Shaping a minibinder against an archaeal archease domain

The target is an archease domain-containing protein from Archaea: MKPFRKYLEEHTADILFQAQAETLGELFEQCALAVEESQVELDGIKPKKKTLITGENKNLDYLLFDFLEDLLVYKDSEQLLFSKFEVDVQEKDGVYSLSCNAYGEKLNPKKHEQKVDVKAITMHLFEVKKEGKLWKAQVLIDI

The starting design is a 63-residue minibinder: GEAEEIFERIKRRAEILKKSNSEKALAWLERNRRNFRRYFRENGDEEELEEFERLFEEFLELR

Folding the sequences together gives this model.
């Protein structure tokens, strides 16, 4: 089954999205894309600059939360937005580790089509779980 | 504990933001404080909530 993401209309004041994939890496990639594409038209963001993002946590929900928060920090501190992600997530001895190659470029308001500013990732309604063979995530973001 | 680890990650990100945009750094701290206050409260994690708020209060007082 191919990984995917979708947005839920019942949360019109914020963006609530769900993602699903066969691997945690693919799941994290879909979540990252959902956050970035909420902020900018991704077709216009060229995957020029490679940025390494890493993380480690015993709690899988916190691992995803921190990963998505790091994207916002890159946007706010360096005006850097990503359009492509290569994420690997592994578990060893009860600790999850993430390694991500994120590809993008610095935001240029004259060139890029901006949408909304994502102000925060929230833990409200936040969930990462495995159902059968599929990994699923739900994330609420503040705009 | 869990609260201390979460707080340290919030603080680290706030310091990064402060270097480039101090107004956003303060807003970031407030949003994350509110987000995790709600999270611990909803989960019934009273000890974690108390520790989280204590760490935040000490941090803001030393600012």
């Amino acid at each position: 089954m191919k990984p995917f993401r979708k947005y839920l209309e019942e949360h019109t004041a914020d963006i609530l999205f769900q993602a699903q994939a066969e691997t945690l890496g693919e799941l994290f990639e879909q979540c990252a894309l959902a956050v970035e594409e909420s902020q900018v038209e991704l077709d216009g963001i060229k995957p020029k600059k490679k940025t390494l993002i890493t993380g480690e946590n015993k709690n899988l929900d916190y691992l995803l939360f921190d990963f998505l928060e790091d994207l916002l920090v890159y946007k706010d501190s360096e005006q850097l937005l990503f359009s492509k992600f290569e994420v690997d997530v592994q578990e060893k001895d009860g600790v999850y580790s993430l390694s991500c190659n994120a590809y993008g470029e610095k935001l240029n308001p004259k060139k890029h089509e901006q949408k909304v500013d994502v102000k925060a990732i929230t833990m409200h309604l936040f969930e990462v779980k495995k159902e059968g063979k599929l990994w699923k995530a739900q994330v609420l973001i503040d705009i | 504990g869990e609260a201390e680890e979460i707080f340290e990650r919030i603080k680290r990100r706030a310091e990064i933001l402060k270097k480039s945009n101090s107004e956003k750094a303060l807003a970031w701290l407030e949003r994350n404080r509110r987000n995790f206050r709600r999270y611990f409260r909803e989960n019934g994690d009273e000890e974690e909530l108390e520790e989280f708020e204590r760490l935040f209060e000490e941090f803001l007082e030393l600012r």

The site on the target includes a helical stretch bearing Tyr62, Phe65, Val73 and the acidic Asp66, Glu69, Asp70 and Asp76, along with a strand and loop running from Lys119 to His124. The binder's first helix lies along the helical stretch, while its second also reaches the strand and loop. All structures and effects described here come from a structure prediction model, not from measurement, and real binding may differ. Each mutant carries one substitution in the binder and is compared with the baseline, the best design up to that point.

What happens when Glu2 becomes Leu? This first-helix glutamate rests against the target's Tyr62 and hydrogen bonds to it. Predicted affinity decreases, and the starting design remains the baseline. Leucine still touches Tyr62 but cannot form the hydrogen bond, and the binder's Ile6 loses contact with the same ring. Weaker support around this tyrosine may outweigh the small gains elsewhere, including a salt bridge from binder Arg31 to target Asp142.

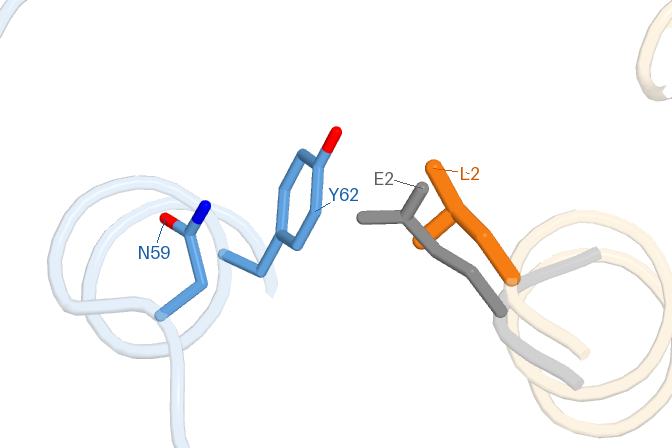
Glu2 to Leu beside target Asn59 and Tyr62, with the old side chain in gray, the new one in orange and target residues in blue. Each close-up shows one of several predicted models, with close polar atoms joined by dashes; the text follows the consensus of the predictions, so the two can differ.

How does Arg9 to Trp fare? Arg9, in the first helix, forms a salt bridge with the target's Asp66 and a hydrogen bond to the backbone of its Glu56. Predicted affinity falls sharply. The model cannot place this mutant on the target with confidence, so no new contacts can be described. Losing the positive partner for Asp66 is a plausible cause.

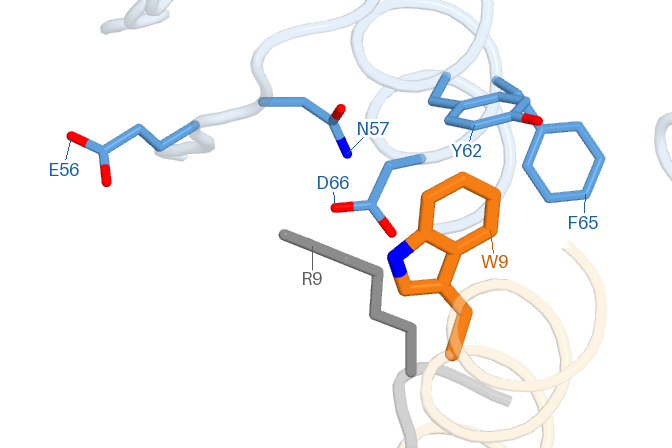
Arg9 to Trp, with target Glu56, Asn57, Tyr62, Phe65 and Asp66.

What does Arg13 to Met do? One turn further along, Arg13 forms salt bridges with target Asp66 and Asp70, hydrogen bonds to the Asp66 backbone and lies against Glu69 and Val73. The substitution is predicted to be severely damaging, and again no reliable bound arrangement emerges. Methionine is long and flexible but neutral, which suggests that reach alone is not enough among these carboxylates.

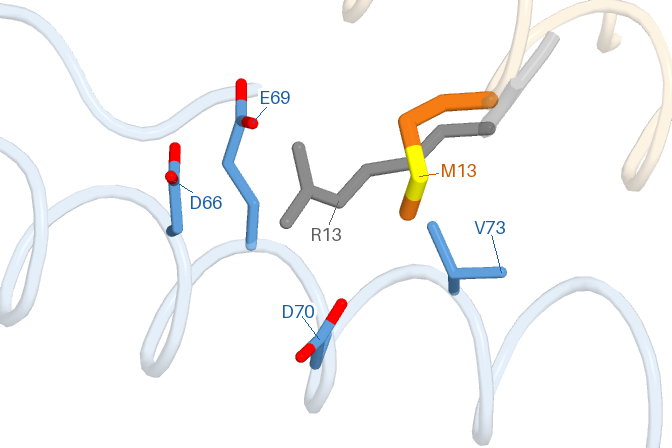
Arg13 to Met, with target Asp66, Glu69, Asp70 and Val73.

And Arg13 to Tyr? This replaces the same arginine, anchored to target Asp66 and Asp70, with a polar aromatic ring. The mutant is expected to be a much weaker binder. Tyrosine hydrogen bonds to Asp70 and touches Val73, but the salt bridges are gone, and binder Leu17 and Ser20 lose contact with target Val73 and Ser77, respectively. A hydroxyl group seems a poor replacement for a charge here.

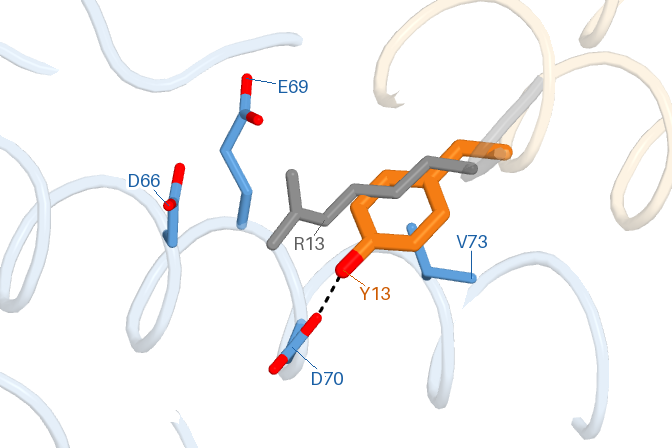
Arg13 to Tyr, with target Asp66, Glu69, Asp70 and Val73.

What follows from Tyr39 to His? In the second helix, Tyr39 hydrogen bonds to the target's Tyr62 and sits against both that ring and Met123. Predicted affinity increases, and this mutant becomes the baseline. Histidine keeps those interactions, while binder Asn35 gains a hydrogen bond to the backbone of target Ile121. The smaller ring may let the helix settle more comfortably, though its own contacts do not explain the gain.

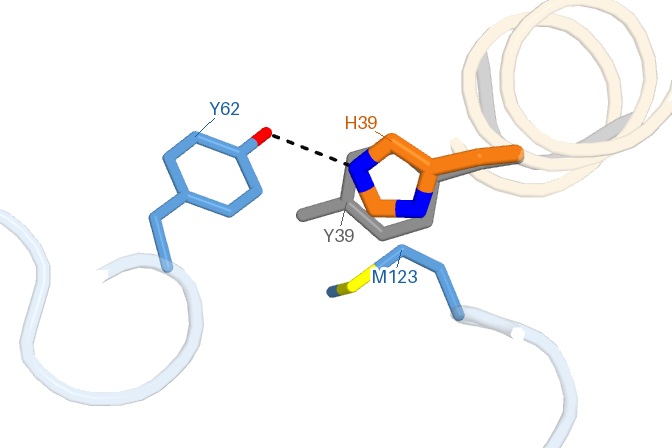
Tyr39 to His, with target Tyr62 and Met123.

How does Arg13 to Tyr behave with His39 in place? Arg13 still pairs with target Asp66 and Asp70 in this baseline. Once more, predicted affinity drops steeply. The tyrosine makes the same hydrogen bond to Asp70 and contact with Val73 as before, and binder Ser20 again parts from target Ser77. The change at position 39 apparently does nothing to relieve the need for charge.

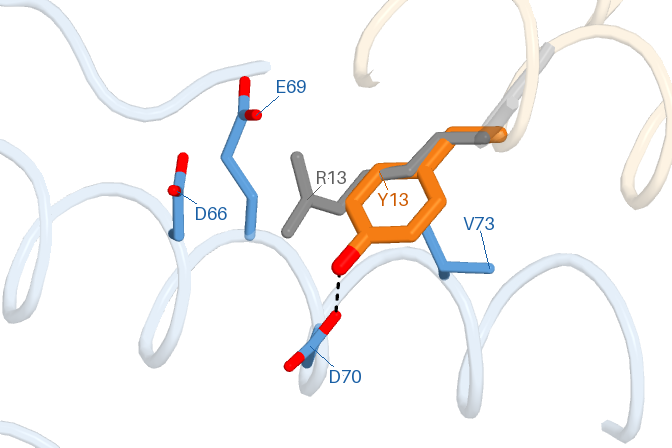
Arg13 to Tyr in the His39 design, with target Asp66, Glu69, Asp70 and Val73.

What about Arg13 to Lys? Here a different basic side chain takes the place of the arginine that engages target Asp66, Glu69, Asp70 and Val73. The substitution is predicted to be tolerated, with no clear gain, so the baseline keeps Arg13. Lysine preserves the salt bridges and the backbone hydrogen bond and adds a salt bridge to Glu69. Meanwhile, binder Trp28 loses a hydrogen bond to that same glutamate, so the two effects may cancel.

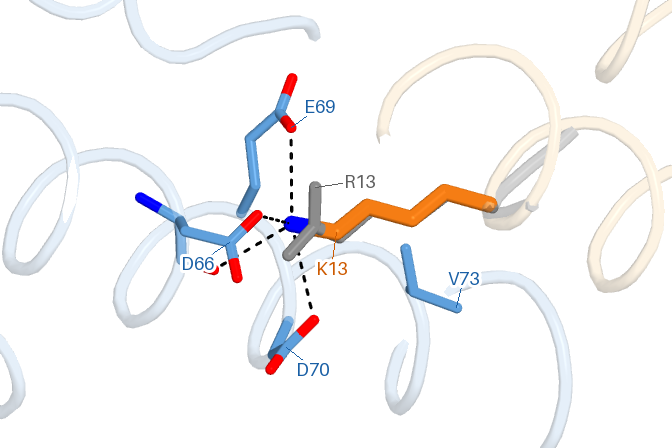
Arg13 to Lys, with target Asp66, Glu69, Asp70 and Val73.

Does Ala27 to Arg make a difference? Ala27 lies in the second helix and has no lasting contact with the target. Predicted affinity is essentially unchanged, and the alanine stays. The arginine finds no steady partner either, suggesting that extra positive charge does little unless it can reach an acidic group.

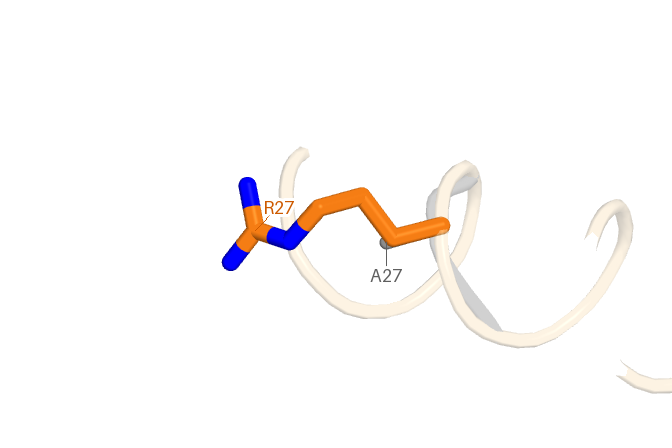
Arg13's neighboring helix with Ala27 to Arg, where no target residue is near enough to be drawn.

What is the effect of Arg9 to Leu? In the present baseline, Arg9 meets the target through its salt bridge to Asp66. A far weaker binder is expected. Leucine touches Asp66 but leaves its charge unanswered, and a new salt bridge from binder Arg31 to target Asp142 does not compensate. Since leucine is much smaller than tryptophan, bulk alone is unlikely to explain the losses at this position.

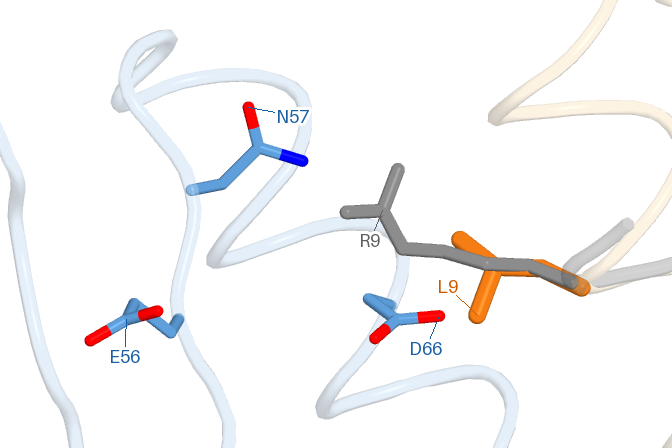
Arg9 to Leu, with target Glu56, Asn57 and Asp66.

How does Asn35 to Asp turn out? Asn35, in the second helix, touches target Thr122 and hydrogen bonds to the backbone of Ile121 and Met123. Predicted affinity holds about level, and the substitution is not kept. Aspartate retains the Thr122 contact and the Met123 bond, and lies against Met123 too, but the Ile121 bond goes, as does the one between binder Arg38 and target His124. Its similar shape and ability to accept a hydrogen bond probably preserve what matters most.

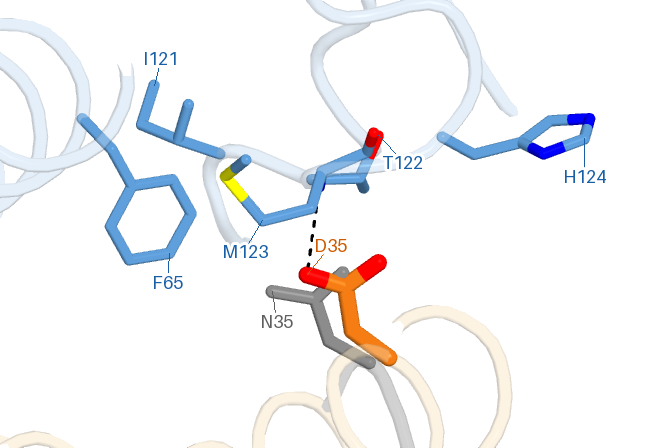
Asn35 to Asp, with target Phe65, Ile121, Thr122, Met123 and His124.

What comes of Glu2 to Lys? This reverses the charge of the residue that touches and hydrogen bonds to target Tyr62. The change is predicted to be tolerated, and Glu2 remains. Lysine keeps the contact but not the hydrogen bond, so that bond alone is unlikely to explain the earlier leucine result. This position may simply prefer a long polar side chain of either charge.

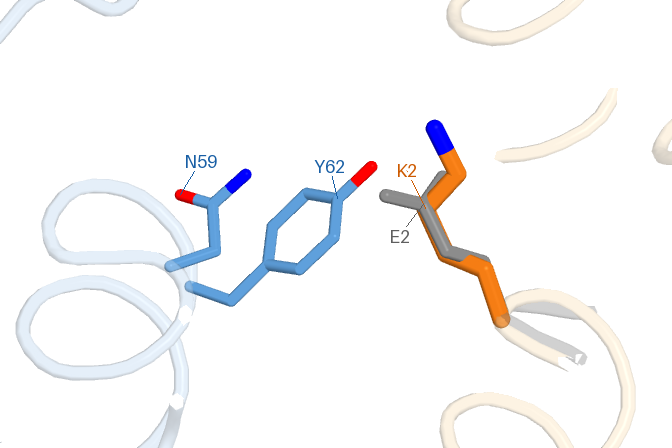
Glu2 to Lys, with target Asn59 and Tyr62.

Where does Arg9 to Tyr lead? The arginine being replaced is the one paired with target Asp66. Predicted affinity decreases greatly. Tyrosine only leans on Asp66, while binder Leu17 loses touch with target Ser77 and binder Arg38 loses its hydrogen bond to target His124. Tryptophan, leucine and tyrosine differ in shape but all lack a positive charge, which points to the salt bridge as the common loss.

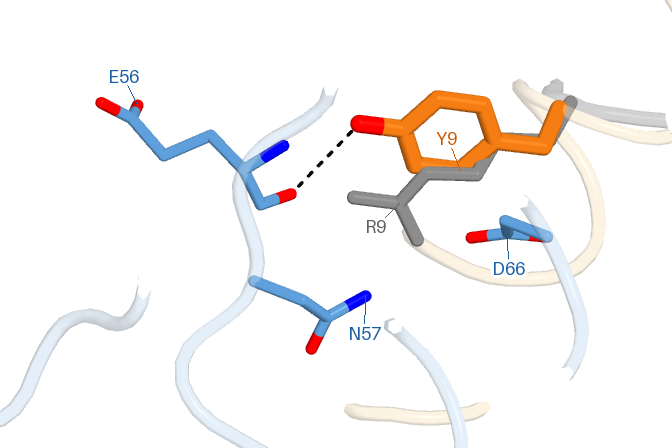
Arg9 to Tyr, with target Glu56, Asn57 and Asp66.

What happens with Lys24 to Ile? Lys24, early in the second helix, lies against target Asp76 and forms a salt bridge with it. Predicted affinity hardly moves, and the baseline is unchanged. Isoleucine only grazes Asp76. Binder Ser20 gains a hydrogen bond to the backbone of target Ser77, and binder Trp28 trades its hydrogen bond to target Glu69 for contacts with Leu72 and Val73. These shifts may offset the loss, or a salt bridge at the rim may be worth little.

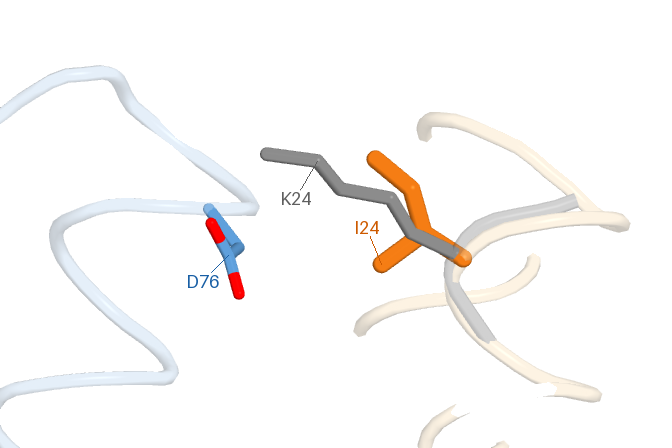
Lys24 to Ile, with target Asp76.

How does Trp28 to Phe compare? This second-helix tryptophan rests on target Glu69 and hydrogen bonds to it. The substitution is predicted to be advantageous and joins His39 in the baseline. Phenylalanine cannot make the hydrogen bond and only brushes Glu69 and Val73, so the contacts offer no clear explanation. Perhaps the smaller ring eases crowding between the binder and the target helix.

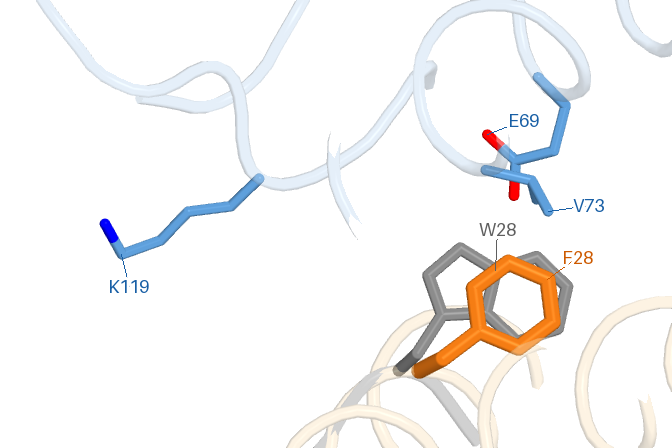
Trp28 to Phe, with target Glu69, Val73 and Lys119.

What does Arg31 to His change? Arg31, in the second helix, lies along target Lys119 and hydrogen bonds to its backbone. The mutant is expected to bind about as well as the baseline and is not carried forward. Histidine touches target Ala120 instead, while binder Lys24 gains a salt bridge to target Asp117 but comes near the like-charged Lys75. This edge of the site seems to accept more than one arrangement.

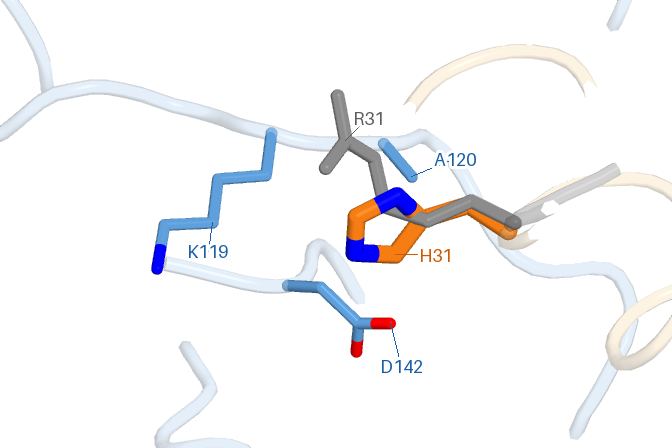
Arg31 to His, with target Lys119, Ala120 and Asp142.

What does Arg13 to Lys do alongside Phe28 and His39? Arg13 still forms salt bridges with target Asp66 and Asp70 and touches Glu69 and Val73. Predicted affinity rises, and Lys13 enters the baseline. Lysine again adds a salt bridge to Glu69 while keeping the others, although binder Asn35 gives up its bond to target Ile121. With phenylalanine at position 28, there is no tryptophan hydrogen bond to Glu69 to sacrifice, which may be why the same substitution now helps.

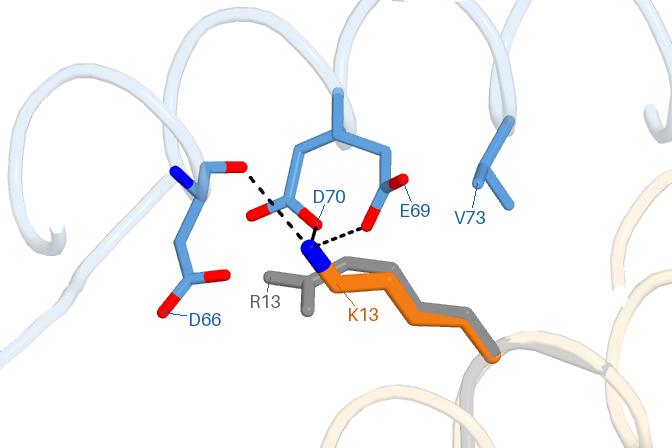
Arg13 to Lys in the Phe28 and His39 design, with target Asp66, Glu69, Asp70 and Val73.

How does Phe40 to Val fare? Phe40, in the second helix, makes only glancing contact with target Tyr62. The substitution is predicted to be highly damaging and is discarded. Valine has no steady target contact, binder Phe36 comes away from target Phe65 and Met123, and binder Asn35 loses its hydrogen bond to the Met123 backbone. The large ring probably supports the neighboring residues that do meet the target.

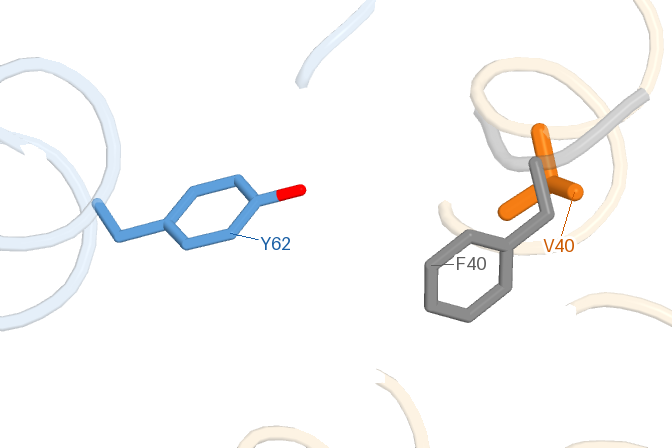
Phe40 to Val, with target Tyr62.

The best design overall combines Tyr39 to His, Trp28 to Phe and Arg13 to Lys. It has a confidently modelled interface and is expected to be a much stronger binder than the starting design: GEAEEIFERIKRKAEILKKSNSEKALAFLERNRRNFRRHFRENGDEEELEEFERLFEEFLELR

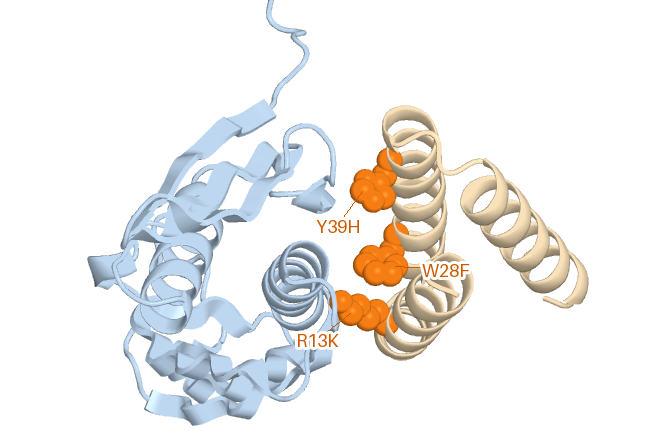
The final complex, with the target in pale blue, the binder in pale orange and the side chains that differ from the start as orange spheres.

What, then, does this target want from a binder? Above all, the predictions favor positive side chains facing the target's Asp66, Glu69 and Asp70. That means arginine at binder position 9 and a basic residue at 13, where lysine is preferred once Phe28 is present. They also favor phenylalanine over tryptophan at 28, and histidine over tyrosine at 39, against target Tyr62 and Met123. Binder Phe36 meets target Phe65 and Met123, apparently supported by Phe40, while Ile16 and Leu17 cover target Val73, although positions 16, 17 and 36 are untested.

Binder positions 24, 27, 31 and 35 accept the substitutions tried with little predicted effect, and position 2 takes glutamate or lysine. The predictions argue against uncharged residues at 9 or 13, leucine at 2, and shrinking Phe40 to valine, however little that residue touches the target.